# Side-chain swaps in a nanobody against an antibiotic biosynthesis monooxygenase

The target is an antibiotic biosynthesis monooxygenase from Alteromonadaceae.

Target sequence: MVTEMARLVVSPENKIRFEKAVSLAVEHFKQAEGCHSFALDAVIENEGEYVLLVRWDSVEAHMETFRQSEGFAAWRSLVSEFFIAPPAVVHTRTVIDGF

Starting nanobody binder, numbered sequentially: DVQLVESGGGLVQAGGSLRLSCAASGFTFSDSHMYWGRQAPGKGREWVSGITDDGDIEAYASSVKGRFTISRDNAKNTLYLQMNNLKPEDTALYYCARIHIPRIGDGGLLSDHWGQGTQVTVSS

Predicted structure:
């Protein structure tokens, strides 16, 4: 189980439209093989910046299986027009589960 | 008490057209994103098309793009799906669903609610 952590940057005037587009995309992640959760966090310190948090079975479930799916094509068609910088993506795992 | 009631299904020959309707009640329709899904016999639910609360953004599954058109009439609390050039593989139970938009600070919850569906059968 890994977490996709993607930094997404949009123009502040497009925040509402972007969040609506993401809301339409949630179902595609819900139906994606190996996807367990989806959340979009707004960065409090920087207007128009977001962190996408998606839990996957593995890096391969995200970077290979999902990227080749209809769900990914739908995600890109909904949101890619909003980005003013390339998404920055890493994958993490929990190494300390404190409480 | 959220209610979604689909109608307009039926039997149609391949190449034909149908228009589905989804009558909504029990919530503020104009504040909700909506989508159509379908379920063919022996298969899981498939997302078909979605539309934002104000109709500004529409999205389509690749299998229906160019043939289906989603729309909404917020004054009538009704969601529509115009289906053209229907194919046998479009045969399914079609249902509408609500997506609640999560908003920072307003306390809203993300929830889905489904209608019971309307059957579309496309013969060759």
């Amino acid at each position: 189980m890994v977490t996709e952590m993607a930094r997404l940057v949009v123009s502040p005037e497009n925040k509402i439209r972007f969040e609506k587009a993401v809301s339409l995309a949630v179902e595609h992640f819900k139906q994606a093989e190996g996807c367990h959760s989806f959340a979009l966090d707004a960065v409090i310190e920087n207007e128009g910046e977001y962190v996408l948090l998606v839990r996957w079975d593995s890096v391969e479930a995200h970077m290979e299986t999902f990227r080749q799916s209809e769900g990914f094509a739908a995600w890109r068609s909904l949101v890619s027009e909003f980005f003013i910088a390339p998404p920055a993506v890493v994958h993490t795992r929990t190494v300390i589960d404190g409480f | 008490d959220v209610q979604l009631v689909e109608s307009g299904g039926g039997l149609v020959q391949a190449g034909g057209s149908l228009r589905l309707s989804c009558a909504a009640s029990g919530f503020t329709f104009s504040d909700s994103h909506m989508y159509w899904g379908r379920q063919a016999p022996g298969k899981g639910r498939e997302w078909v098309s979605g539309i934002t609360d104000d109709g500004d953004i529409e999205a389509y599954a690749s299998s229906v793009k160019g043939r289906f058109t989603i729309s909404r009439d917020n004054a009538k609390n009704t969601l529509y799906l115009q289906m053209n050039n229907l194919k046998p593989e479009d045969t399914a139970l079609y249902y509408c669903a609500r997506i609640h938009i999560p908003r920072i600070g307003d306390g809203g919850l993300l929830s889905d609610h489904w209608g019971q569906g309307t059957q579309v059968t496309v013969s060759s």

All structures and binding changes here are computational predictions, not laboratory observations.

## Round 1: I51L

Binder Ile51, in CDR2, only grazes target Leu24. What happens to affinity when I51L is introduced?

Result: Predicted affinity holds steady, and the starting design remains the baseline. Leucine also just brushes Leu24, so the different branching probably matters little.

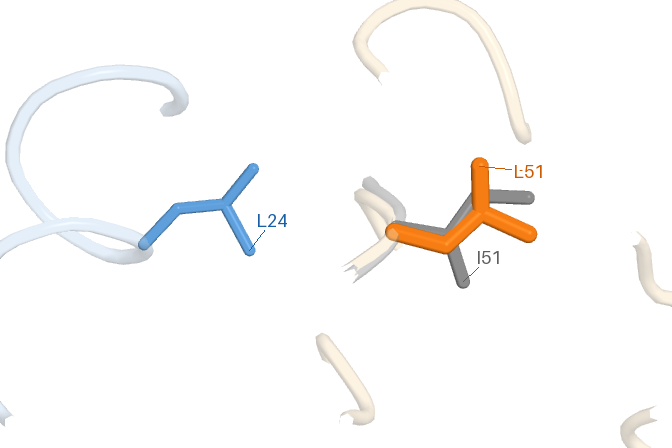
I51L beside target Leu24, with the old side chain gray, the new one orange and the target blue. In every panel, a dashed line is a polar contact in that particular model; the description keeps to bonds found in a majority of the models.

## Round 2: Y35E/G108R/D112T

Binder Tyr35, in CDR1, rests against target Glu27. In CDR3, Gly108 makes no lasting contact, while Asp112 pairs with target Lys30 but sits near the similarly charged Glu27. Does Y35E/G108R/D112T give better affinity than the baseline?

Result: Yes, predicted affinity is better, and this becomes the baseline. Glu35 touches target Leu24 and hydrogen-bonds to His28, Thr112 hydrogen-bonds to target Glu27, and Arg108 finds no steady partner. The new bonds and reduced repulsion may both help, but this round cannot separate the swaps.

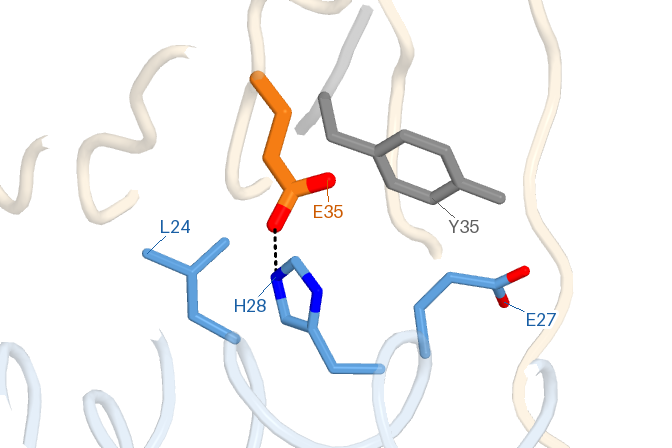
Y35E with target Leu24, Glu27 and His28.

## Round 3: L110H

Binder Leu110, in CDR3, lies against target Val26 and Glu27. Is L110H affinity-enhancing, affinity-reducing or neutral?

Result: It is predicted to be affinity-enhancing and joins the baseline. His110 hydrogen-bonds to target Glu27 and Lys30 and leans on the lysine. A polar side chain probably suits this charged patch better than leucine.

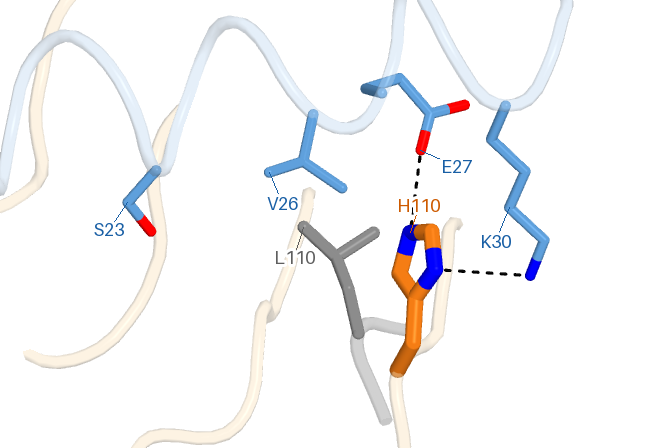
L110H with target Ser23, Val26, Glu27 and Lys30.

## Round 4: H33L

Binder His33, in CDR1, sits against target Ser23 and Leu24 and hydrogen-bonds to the serine. Does H33L enhance binding?

Result: No, it reduces predicted binding. Leu33 touches the same residues but cannot form the hydrogen bond, and binder Glu35 loses its hold on target Leu24 and His28. These losses seem to outweigh a new salt bridge from binder Arg103 to target Glu19.

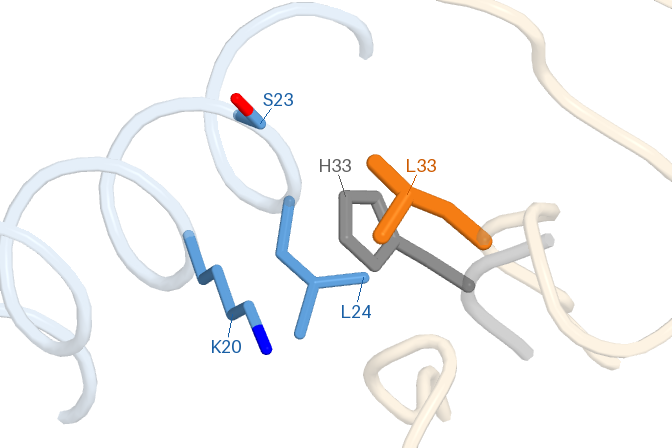
H33L with target Lys20, Ser23 and Leu24.

## Round 5: H33F/H100E/H110L

Binder His33 bonds to target Ser23, and His110 to target Glu27 and Lys30. His100, in CDR3, has no stable contact. Is H33F/H100E/H110L worse at binding than the baseline?

Result: Yes, it is predicted to be far worse. Phe33 meets target Lys20, Ser23 and Leu24, and Leu110 meets Val26, but neither replaces the histidines' hydrogen bonds. Binder Glu35 also lets go of target His28. Lost polar contacts are a likely cause, though each swap's share is unknown.

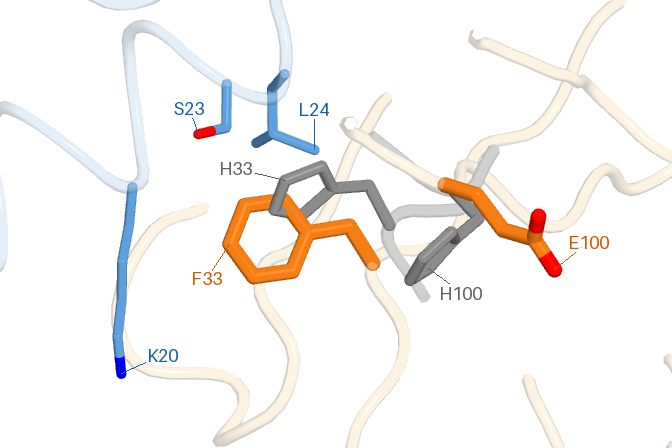
H33F/H100E with target Lys20, Ser23 and Leu24.

## Round 6: E35T

Binder Glu35 touches target Leu24 and hydrogen-bonds to His28. Would you keep E35T or drop it?

Result: Drop it; predicted binding suffers. Thr35 only skims Leu24 and appears too short to reach His28. Binder His33 also loses its bond to target Ser23.

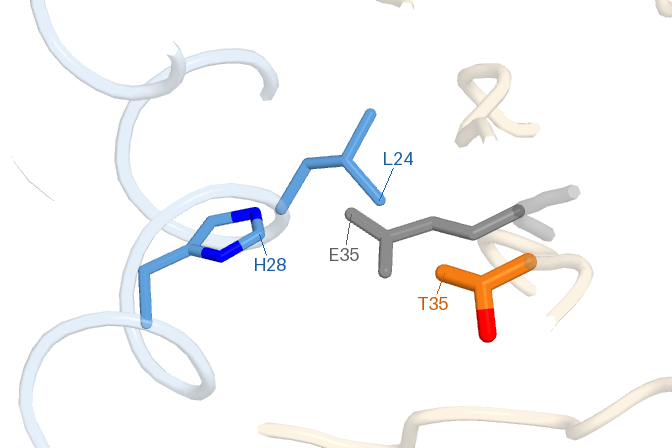
E35T with target Leu24 and His28.

## Round 7: E35Y

E35Y restores the starting tyrosine where binder Glu35 meets target Leu24 and His28. What happens to affinity?

Result: Computed affinity falls. Tyr35 lies against target Leu24 and Glu27 and bonds to the Leu24 backbone, but the hydrogen bonds to target His28 and Ser23 disappear. This single swap suggests that Glu35 contributes to the gain in round 2.

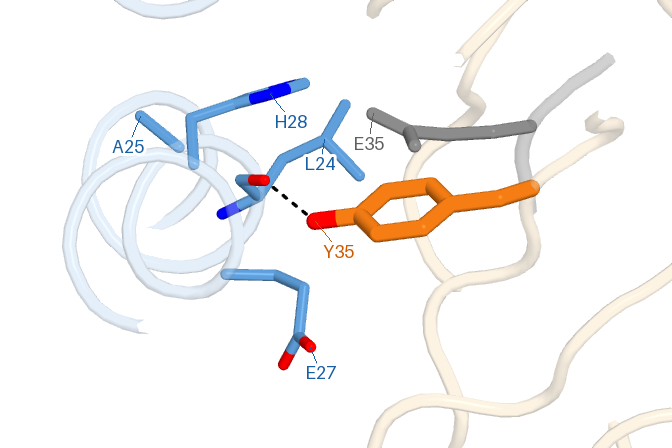
E35Y with target Leu24, Ala25, Glu27 and His28.

## Round 8: H33R/E35D/H110L

Binder His33 hydrogen-bonds to target Ser23, Glu35 to target His28, and His110 to target Glu27 and Lys30. Does H33R/E35D/H110L give better affinity than the baseline?

Result: No, predicted affinity is poorer, and the binder shifts on the target. Arg33 forms a salt bridge with Glu27 and bonds to the Ser23 backbone. However, Asp35 brings negative charge near Glu27, and Leu110 has no lasting contact, which together may outweigh the new bridge.

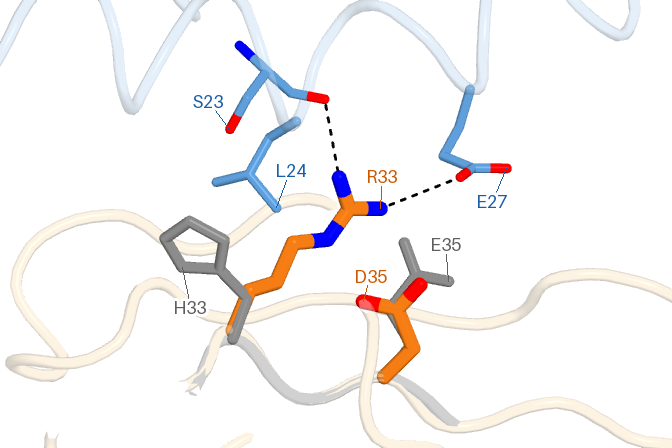
H33R/E35D with target Ser23, Leu24 and Glu27, the old binder laid onto the new pose.

## Round 9: D56R

Binder Asp56, in CDR2, forms a salt bridge with target Arg17. Is D56R affinity-enhancing, affinity-reducing or neutral?

Result: It is predicted to be strongly affinity-reducing. The binder cannot be placed reliably, so its new contacts are unknown. Reversing the charge plausibly turns attraction to Arg17 into repulsion.

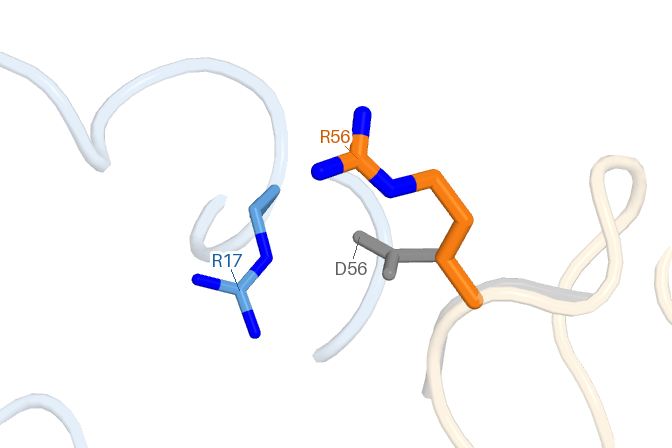
D56R with target Arg17.

## Round 10: H33R

Binder His33 nestles against target Ser23 and Leu24. Does H33R alone enhance binding?

Result: No, it sharply reduces predicted binding, and no dependable complex emerges. Arginine may fit poorly where the compact ring sits. The milder loss in round 8 suggests that its cost depends on the accompanying swaps.

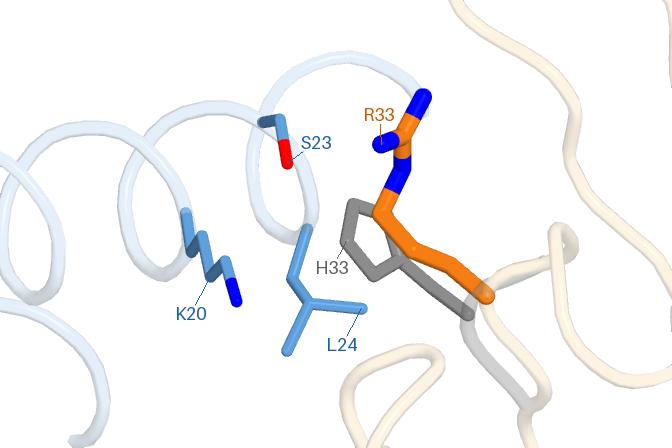
H33R with target Lys20, Ser23 and Leu24.

## Round 11: I51A

Binder Ile51 makes only glancing contact with target Leu24. Is I51A worse at binding than the baseline?

Result: No, the two are predicted to be comparable, and Ile51 stays. Ala51 has the same marginal contact. As in round 1, this side chain seems to contribute little.

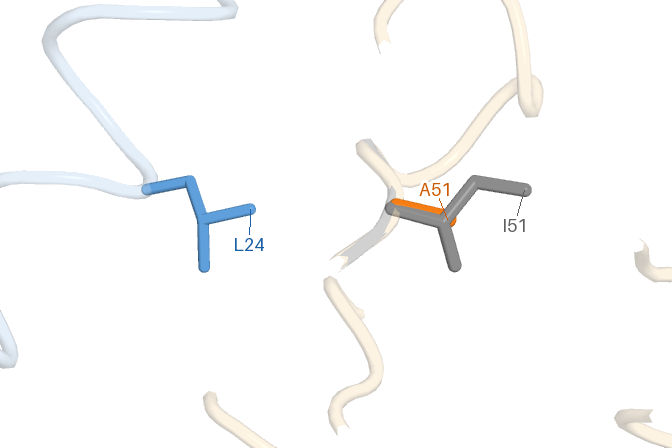
I51A with target Leu24.

## Round 12: D53S/H110R/T112V

Binder Asp53, in CDR2, forms a salt bridge with target Lys20. Binder His110 and Thr112 hydrogen-bond to target Glu27, and His110 also to Lys30. Would you keep D53S/H110R/T112V or drop it?

Result: Either way; predicted binding hardly shifts, so the baseline stands. Ser53 has no steady contact, Arg110 only brushes Glu27 and Lys30, and Val112 rests on Glu27. The contacts do not explain why losing these bonds costs so little, though the swaps may offset one another.

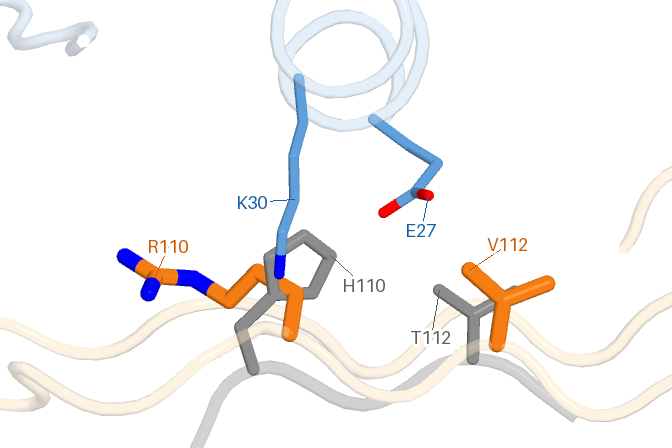
H110R/T112V with target Glu27 and Lys30.

## Round 13: I99G

Binder Ile99, in CDR3, presses against target Glu27. What happens to affinity when I99G is introduced?

Result: Predicted affinity falls steeply, and the binder's placement becomes uncertain. Glycine removes the side chain and frees the backbone, which may both leave a gap and loosen CDR3.

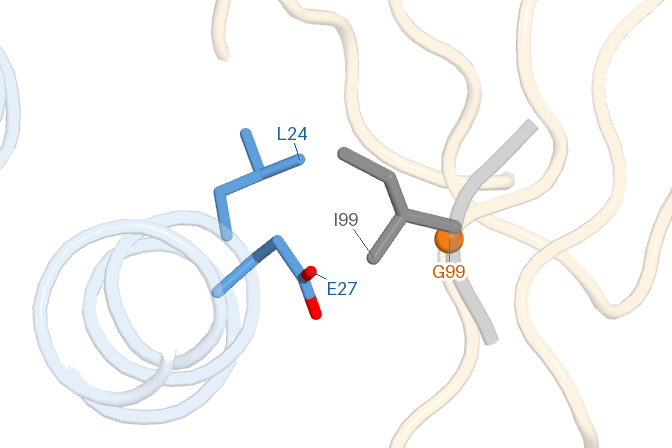
I99G with target Leu24 and Glu27.

## Round 14: D53I

Binder Asp53 pairs with the positive charge of target Lys20. Does D53I give better affinity than the baseline?

Result: Yes, modelled affinity is better, and the swap is carried forward. Ile53 hardly touches Lys20, but binder Asp56 now forms a salt bridge with it. Binder His33 gains a bond to the backbone of target Leu24, and binder His110 settles against target Val26. The benefit therefore seems indirect.

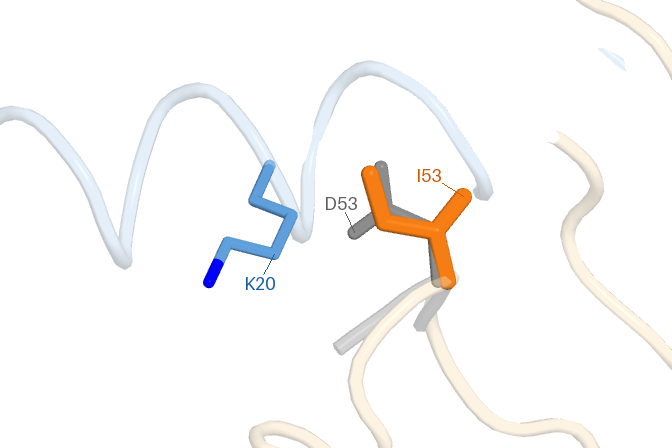
D53I with target Lys20.

## Round 15: E35Y

In the baseline carrying Ile53, binder Glu35 lies against target Leu24 and His28 and hydrogen-bonds to the latter. Does E35Y enhance binding here?

Result: No, it reduces predicted binding. Tyr35 bonds to both His28 and the Leu24 backbone and also touches target Glu27, so a bond to His28 cannot alone explain the preference for glutamate. Charge or size may matter, as may the loss of other binder contacts with target Glu70, Ser77 and Phe82.

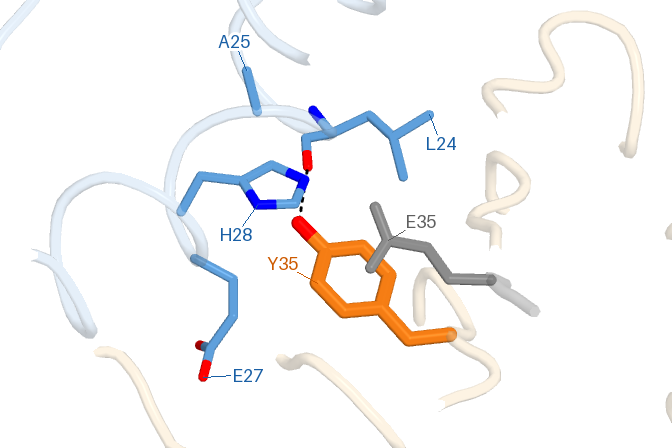
E35Y with target Leu24, Ala25, Glu27 and His28.

## Round 16: E35D/T52P/T112Y

Binder Glu35 bonds to target His28, Thr52 in CDR2 rests on target Lys20 and Leu24, and Thr112 bonds to target Glu27. Is E35D/T52P/T112Y worse at binding than the baseline?

Result: Yes, predicted binding is far worse, with no trustworthy structure to inspect. Aspartate may fall short of His28, proline may distort CDR2, and tyrosine may crowd Glu27, but no single swap can be blamed.

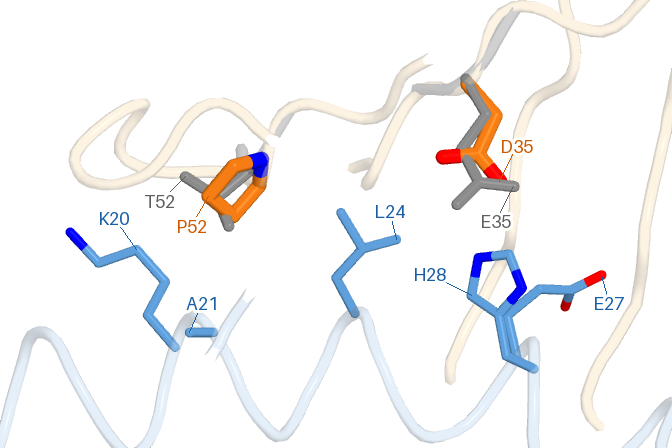
E35D/T52P with target Lys20, Ala21, Leu24, Glu27 and His28, the variant laid onto the baseline's pose.

## What does this target want from a binder?

The best design comes from round 14. It carries Y35E/D53I/G108R/L110H/D112T and is predicted to bind far better than the start, with a confidently modelled interface.

Final sequence: DVQLVESGGGLVQAGGSLRLSCAASGFTFSDSHMEWGRQAPGKGREWVSGITIDGDIEAYASSVKGRFTISRDNAKNTLYLQMNNLKPEDTALYYCARIHIPRIGDGRLHSTHWGQGTQVTVSS

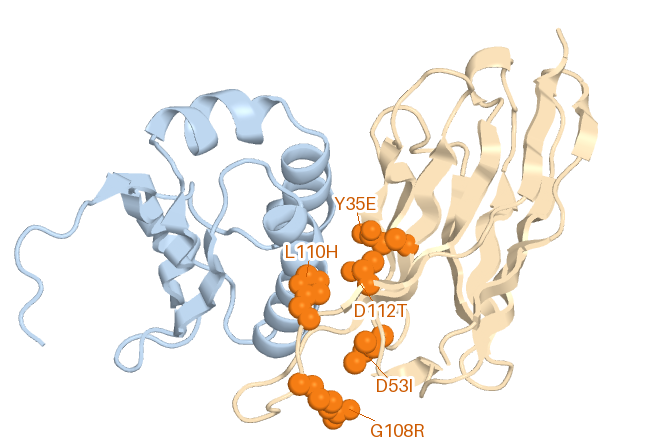
The final complex, target pale blue and binder pale orange, with side chains that differ from the start as orange spheres.

The site is helical, with target Leu24 between positive Arg17 and Lys20 on one side and Glu27, His28 and Lys30 on the other. In CDR1, the predictions favor His33, a compact polar ring against target Ser23 and Leu24, and Glu35, an acid long enough to reach target His28.

In CDR2, they favor negative Asp56 facing target Arg17 and Lys20, but isoleucine over aspartate at 53, so not every salt bridge is worth keeping. In CDR3, they favor the bulk of Ile99 and the polar His110 and Thr112 around target Glu27, although Thr112 is never tested alone and Arg110 with Val112 is tolerated alongside Ser53. Binder Trp47, Ile57 and Ala59 add nonpolar contact with target Ala74, Phe82 and Leu78, respectively, but are never varied.

Binder position 51 accepts leucine or alanine. The predictions argue against leucine or arginine at 33, threonine or tyrosine at 35, arginine at 56, glycine at 99 and leucine at 110.